Scientist: The target is a PIN domain-containing protein, with this sequence: MSGTLVLDCEGLSKLILRTPELTEWLTAAEAEDFRVIISSVTLVEARHPKTNQARFDYAVSRVNVVPPDEVIARRASKLLAAAGLHGHKYALDAIVAATALTAPAPATILTSDPDDLQTLCGSGVRVIKI

The starting binder is a nanobody, numbered sequentially along its chain: QVQLVESGGGLVQPGGSLRLSCAASGFTFSDYFMTWVRQAPGKGPEWIAVISNRGTIRRTDSTKGRFTISRDNAKNTLYLQMTSLKPEDTALYYCAKNLFWYTPLKYRGPGTQVTVSS

In silico complex, binder last:
Amino acid sequence: MSGTLVLDCEGLSKLILRTPELTEWLTAAEAEDFRVIISSVTLVEARHPKTNQARFDYAVSRVNVVPPDEVIARRASKLLAAAGLHGHKYALDAIVAATALTAPAPATILTSDPDDLQTLCGSGVRVIKI
Amino acid sequence: QVQLVESGGGLVQPGGSLRLSCAASGFTFSDYFMTWVRQAPGKGPEWIAVISNRGTIRRTDSTKGRFTISRDNAKNTLYLQMTSLKPEDTALYYCAKNLFWYTPLKYRGPGTQVTVSS
Repeated sequence: MSGTLVLDCEGLSKLILRTPELTEWLTAAEAEDFRVIISSVTLVEARHPKTNQARFDYAVSRVNVVPPDEVIARRASKLLAAAGLHGHKYALDAIVAATALTAPAPATILTSDPDDLQTLCGSGVRVIKI
Repeated sequence: QVQLVESGGGLVQPGGSLRLSCAASGFTFSDYFMTWVRQAPGKGPEWIAVISNRGTIRRTDSTKGRFTISRDNAKNTLYLQMTSLKPEDTALYYCAKNLFWYTPLKYRGPGTQVTVSS
């Protein structure tokens, strides 16, 4: 296994929609033996009342779901503290960042809003806007 | 949109040196792996070297260490320093933006011609 590709909420949404850019990243990850993961909290965040259940379930079945344990949660809390960010606004980003920092290196996060995640991850994770 | 513009090619005698440049715009250059590829007339593309966003390098054995890839993230520029040039190095040289180490040549420049002839 060459490393880890992490999708945040927007990454999962684009996987459900099968956007060309996300498809390119998944094809490249597969070709280079990268593990594709999402945090289980992303399943909660990505839920929309109009979401097609079958498409959602199929998309999730194609990635590895990683639940945050206490180690990840404590790491996320420390990342928020170091960045001076409030947990009530940034908790999910911090969990995604901590999940990526804990995953087998090198890790890359795909997100529509990279600034907060890059701040939380520091130089330890490659954060790419999609 | 991704724009890559190569320069620095030309006619050079065997044993000579050239430095190729690739000016990048339309994406966050420092976030991506960058690649040099060459294509000789009538042949398929030949991968030369890839440099990661953090400066780690992988390169082909076929140039036997004569070519050095580098990047300057502050200038959004990729370089290829070529030394001890041989006639078989004659090719169109182009740069590409990569997601990881493998080079699907979707995002590439038009290239710069290098001709090695006595």

Where do they meet?

Colleague: All structures and binding outcomes here are computed, not measured. The site spans a target helix carrying Glu24, Trp25, Ala28 and Glu32, nearby Phe34, and a loop and strand from Ser123 to Lys129. The binder's CDR3 loop lies along the helix, while CDR1 and CDR2 gather around target Arg126.

Scientist: The first trial is Y102H, in CDR3. Would it bind more weakly than the starting design, or more strongly?

Colleague: Probably neither; the predictions are roughly equal. Histidine, like tyrosine, rests against target Glu32 and makes a backbone hydrogen bond to it, so either ring seems to serve. The starting design remains the current lead.

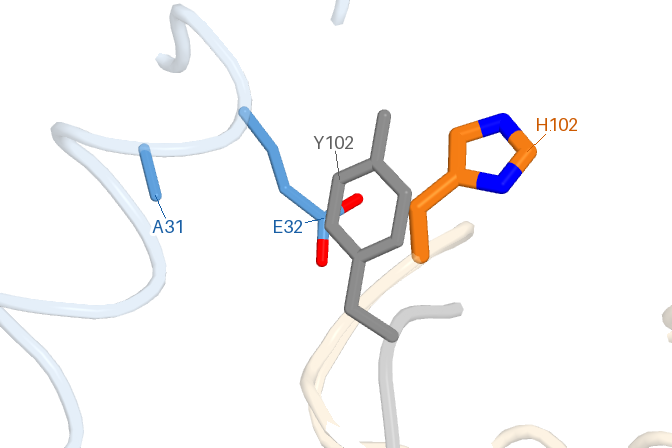
Y102H beside target Ala31 and Glu32, with the old side chain gray, the new one orange and target residues blue. These views use one predicted model apiece and draw its polar contacts as dashes; the text counts only contacts that most of the models share.

Scientist: Does the Y102I variant still hold onto the target as well as before?

Colleague: Yes, and it is predicted to hold even better. Isoleucine keeps both interactions with target Glu32, while binder Arg54 stops packing against target Ser123. A branched nonpolar side chain may suit the helix surface, though these contacts don't explain the gain. This becomes the current lead.

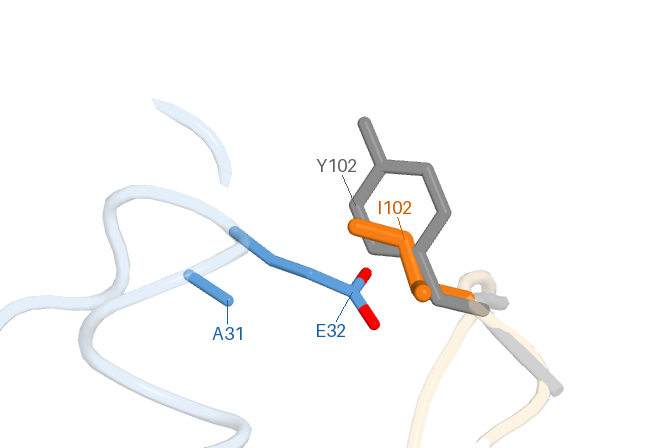
Y102I beside target Ala31 and Glu32.

Scientist: Does binding get worse or better on adding N53D, in CDR2?

Colleague: Better, the prediction says. Aspartate lies against target Arg126 as asparagine does. Relative to the current lead, binder Arg54 gains a hydrogen bond to the target's Ser123 backbone, and binder Tyr32 loses contact with target Ile128. A negative charge plausibly complements the arginine, although no salt bridge is modelled. The current lead now carries Y102I and N53D.

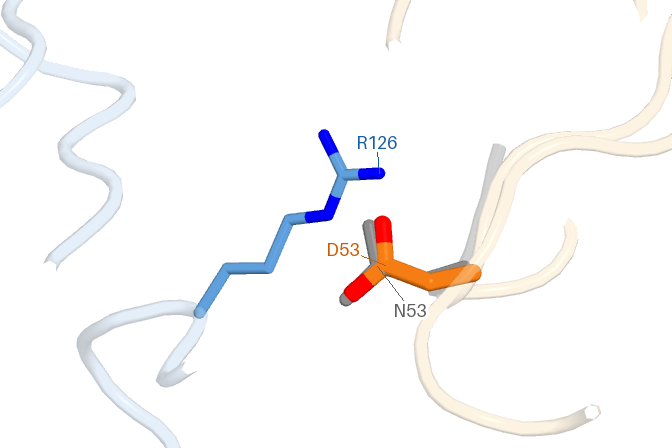
N53D beside target Arg126.

Scientist: So if I introduce D31S, in CDR1, does binding go down?

Colleague: No, predicted binding holds about steady. The backbone hydrogen bond to target Arg126 survives. Serine gives up aspartate's contact with target Ile128, but binder Tyr32 now touches that residue, perhaps compensating. The mutation is not carried forward.

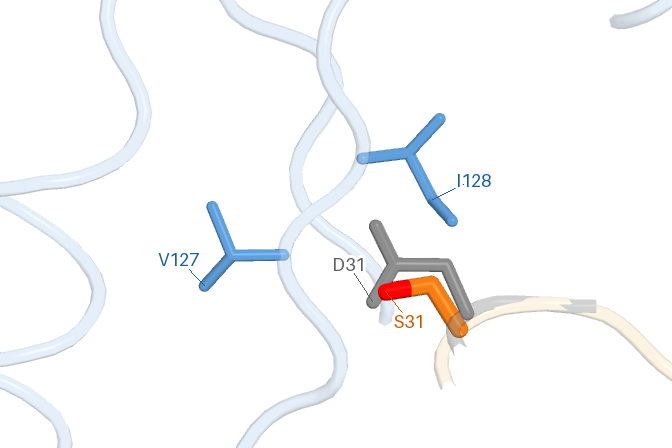
D31S beside target Val127 and Ile128.

Scientist: How does D53L compare with the current lead?

Colleague: It is predicted to underperform by a wide margin. Leucine still touches target Arg126, but puts hydrocarbon where a carboxylate faces a positive residue. Contact alone appears insufficient here, and Asp53 stays.

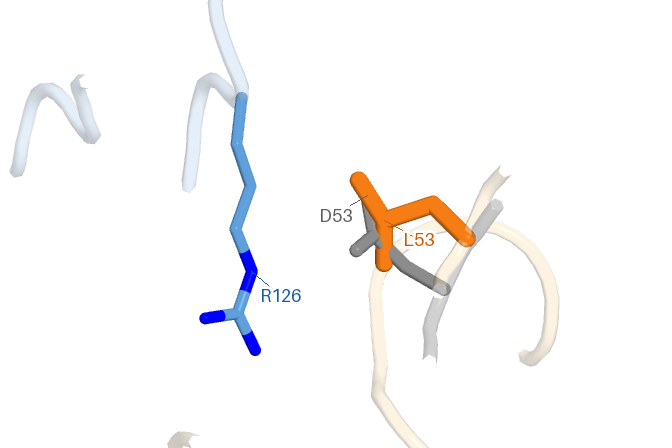
D53L beside target Arg126.

Scientist: Does W101L, in CDR3, leave binding unchanged?

Colleague: No, computed binding falls sharply. Tryptophan's backbone hydrogen bond to target Glu32 persists with leucine, so the contacts don't explain the loss. The large ring might support the loop's shape.

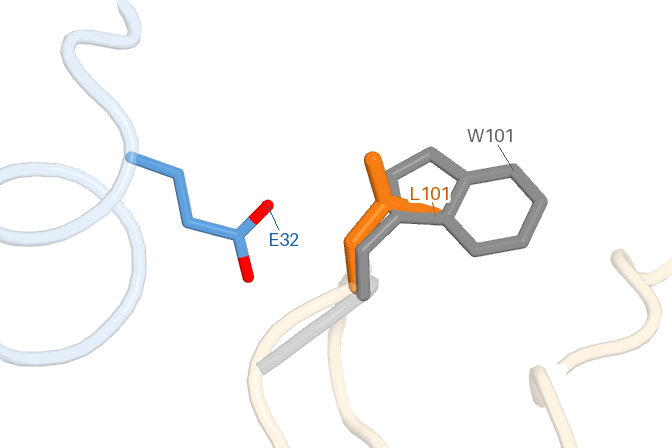
W101L beside target Glu32.

Scientist: Would W101Y bind more weakly than the current lead, or more strongly?

Colleague: Far more weakly, according to the prediction. Tyrosine keeps the same backbone bond to target Glu32 and is also aromatic, yet its single ring apparently cannot replace tryptophan's fused pair.

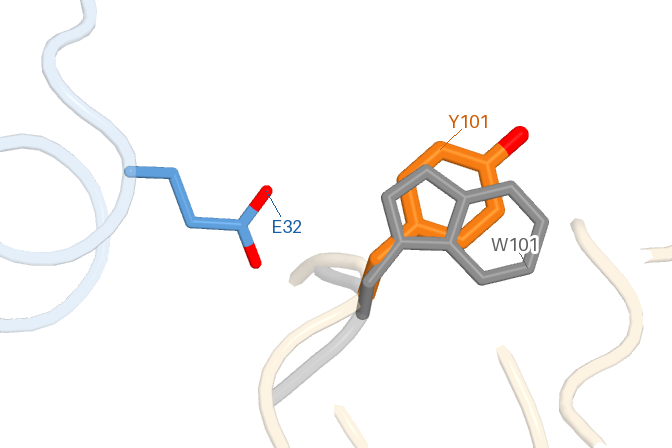
W101Y beside target Glu32.

Scientist: Does the D53W variant hold on as well as the current lead?

Colleague: No, it is expected to hold less well. Tryptophan keeps the contact with target Arg126 and reaches target Pro106, but binder Arg54 loses its hydrogen bond to target Ser123. The extra packing may partly offset the missing charge, which would explain a milder loss than with leucine.

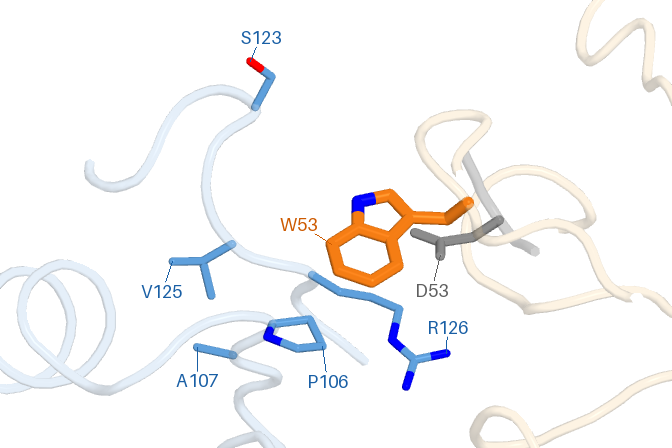
D53W among target Pro106, Ala107, Ser123, Val125 and Arg126.

Scientist: Can you tell me whether binding gets worse or better with I102S?

Colleague: Worse, as modelled. In the current lead, Ile102 nestles against target Ala31 and Glu32. Serine keeps the backbone bond and adds a hydrogen bond to Glu32, but loses that packing. Covering this patch seems worth more than the added polar bond, and Ile102 stays.

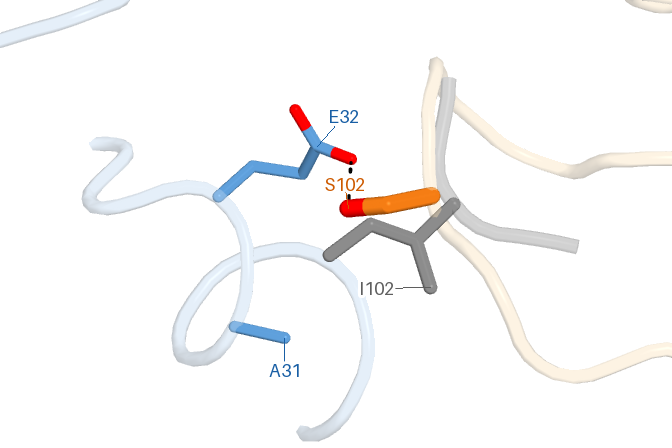
I102S beside target Ala31 and Glu32.

Scientist: If I introduce W101H, does binding go down?

Colleague: Yes, predicted binding drops steeply. The backbone bond to target Glu32 is again intact. Histidine, tyrosine and leucine are all smaller than tryptophan, suggesting that its size or shape matters in a way the target contacts don't reveal.

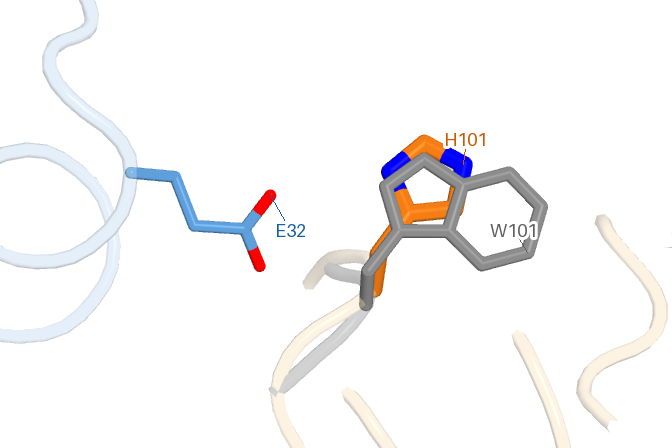
W101H beside target Glu32.

Scientist: Evaluate L99V, in CDR3, against the current lead.

Colleague: It is expected to underperform badly. Leucine fits against target Glu24, Trp25 and Ala28, with a backbone hydrogen bond to target Arg126. Valine retains only that bond and the Trp25 contact. It is also nonpolar, but probably too short to span the patch.

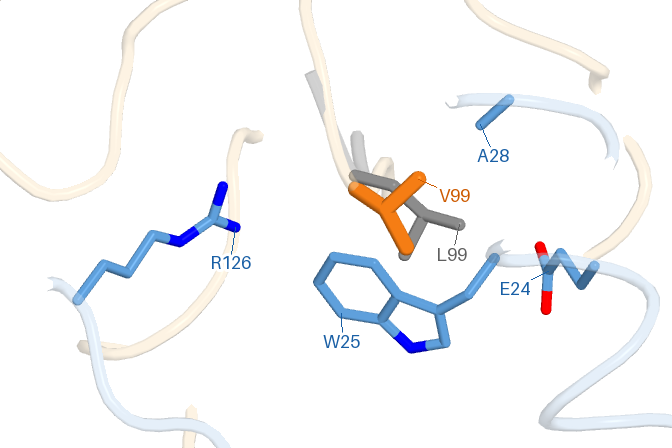
L99V among target Glu24, Trp25, Ala28 and Arg126.

Scientist: Does R54L, in CDR2, leave binding unchanged?

Colleague: No, modelled binding goes down. Arginine donates a hydrogen bond to the backbone of target Ser123. Leucine's shorter side chain has no donor and finds no lasting contact with the target, which likely accounts for the decline.

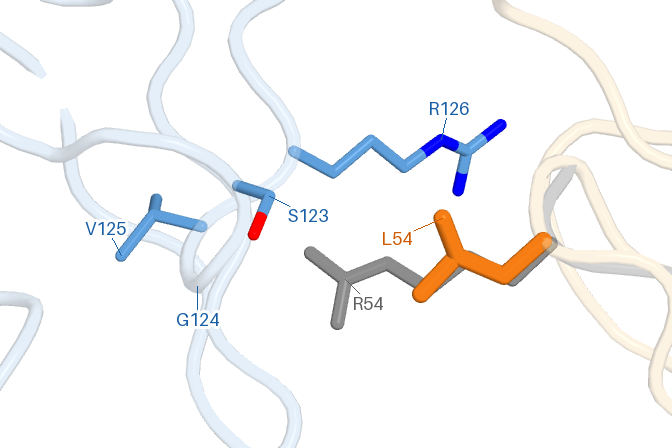
R54L beside target Ser123, Gly124, Val125 and Arg126.

Scientist: Would the L99E variant be weaker than the current lead, or stronger?

Colleague: Much weaker, by prediction. The variant cannot be placed reliably on the target, so its contacts are unknown. Presumably a carboxylate is ill suited to leucine's place against target Trp25 and Ala28, and target Glu24 could repel it.

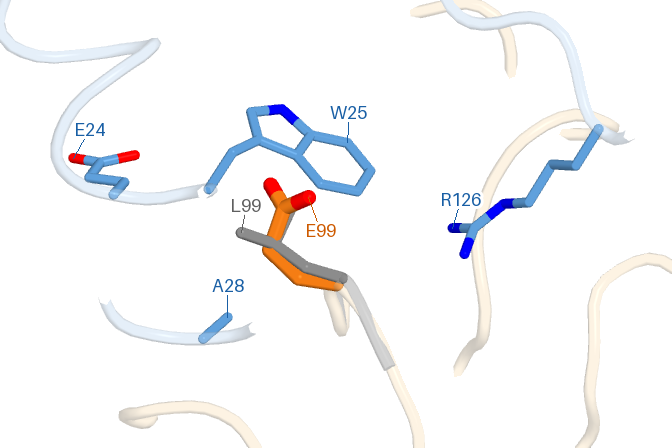
L99E laid onto the earlier design's pose, with target Glu24, Trp25, Ala28 and Arg126.

Scientist: With D53S, does the binder still hold on as well?

Colleague: No, its predicted hold is far poorer. Aspartate sits against target Arg126, whereas the serine variant yields no dependable arrangement to inspect. Asparagine, leucine, tryptophan and serine all trail aspartate and all lack its charge, which supports an electrostatic explanation.

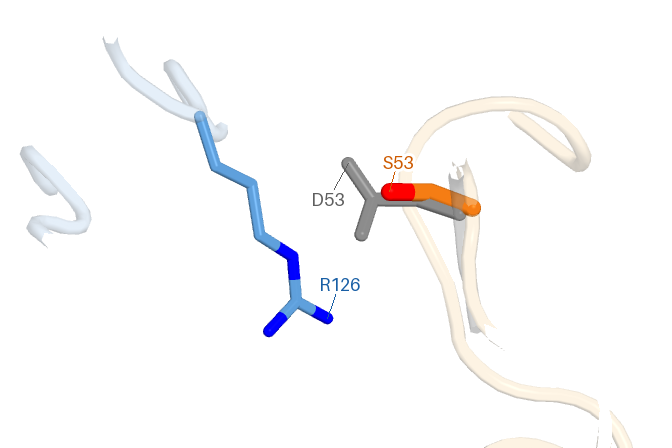
D53S overlaid on the earlier design's pose, with target Arg126.

Scientist: Does binding get worse or better with Y107L, in CDR3?

Colleague: Worse, in the prediction. Tyrosine both leans on target Glu24 and hydrogen-bonds to it, while leucine makes no consistent target contact. The ring's reach and its hydroxyl probably suit this acidic residue, though the trial doesn't separate their contributions.

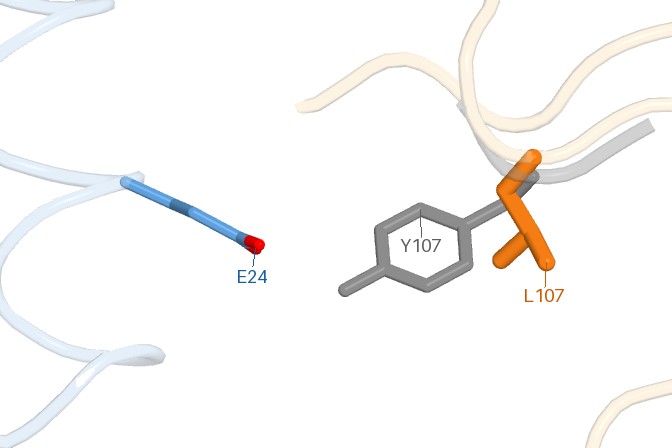
Y107L beside target Glu24.

Scientist: So if I introduce F100Y, also in CDR3, does binding go down?

Colleague: Yes, a large drop is predicted. Phenylalanine sits among target Trp25, Ala28, Ala29, Glu32 and Phe34. The variant's placement is too uncertain to give contacts, but tyrosine's added hydroxyl may crowd this mostly nonpolar pocket or be buried without a partner.

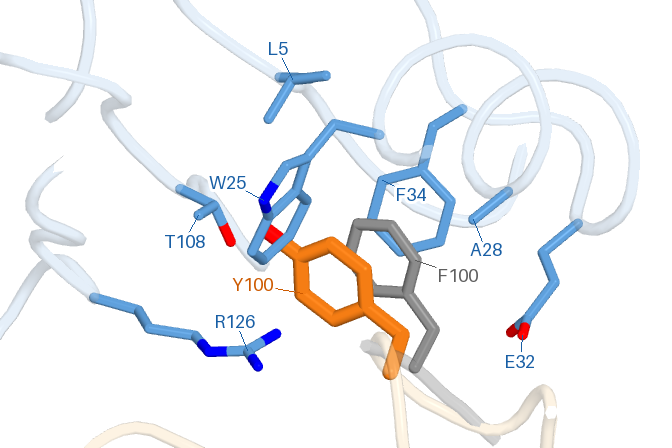
F100Y laid onto the earlier design's pose, with target Leu5, Trp25, Ala28, Glu32, Phe34, Thr108 and Arg126.

Scientist: How does L99Q fare against the current lead?

Colleague: It is predicted to fall far short. No trustworthy bound structure emerges to compare with leucine's packing against target Glu24, Trp25 and Ala28. Glutamine is neutral, so charge alone cannot explain the losses here. Together with valine and glutamate, it suggests a need for both reach and nonpolar character.

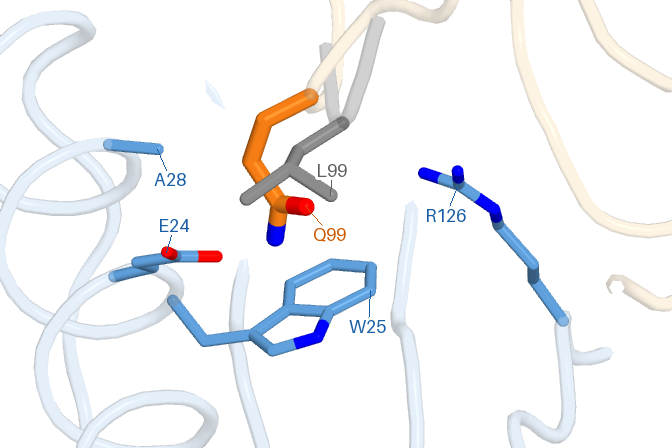
L99Q overlaid on the earlier design's pose, with target Glu24, Trp25, Ala28 and Arg126.

Scientist: Which design comes out best overall?

Colleague: The one carrying Y102I and N53D. Its predicted binding is far better than the starting design's, with moderate confidence in the modelled interface.

Its sequence is: QVQLVESGGGLVQPGGSLRLSCAASGFTFSDYFMTWVRQAPGKGPEWIAVISDRGTIRRTDSTKGRFTISRDNAKNTLYLQMTSLKPEDTALYYCAKNLFWITPLKYRGPGTQVTVSS

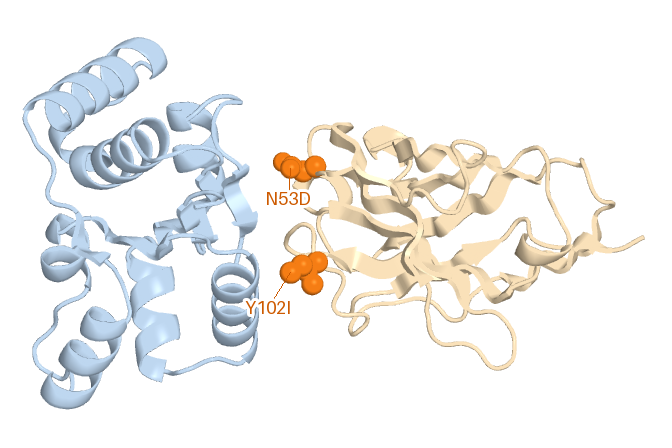
The whole final complex, with the target pale blue, the binder pale orange and the N53D and Y102I side chains as orange spheres.

Scientist: What does this target want from a binder?

Colleague: The predictions favor closely fitted nonpolar side chains along the target helix: binder Leu99 against Glu24, Trp25 and Ala28, binder Phe100 in the pocket by Trp25 and Phe34, and binder Ile102 over Ala31 and Glu32. They also strongly favor tryptophan at binder position 101, although its only modelled target contact is a backbone bond.

Around that core they favor polar partners: an acidic binder Asp53 beside target Arg126, and hydrogen bonds from binder Arg54 to the target's Ser123 backbone and from binder Tyr107 to target Glu24. Binder Lys106 forms a salt bridge with that glutamate too, but no trial tests it. Binder position 31 tolerates serine.

On the binder, the predictions argue against shortening Leu99 or making it polar, adding a hydroxyl to Phe100, shrinking Trp101, trading Ile102's packing for a small polar group, removing the charge at 53, or replacing the hydrogen-bonding side chains at 54 and 107 with leucine.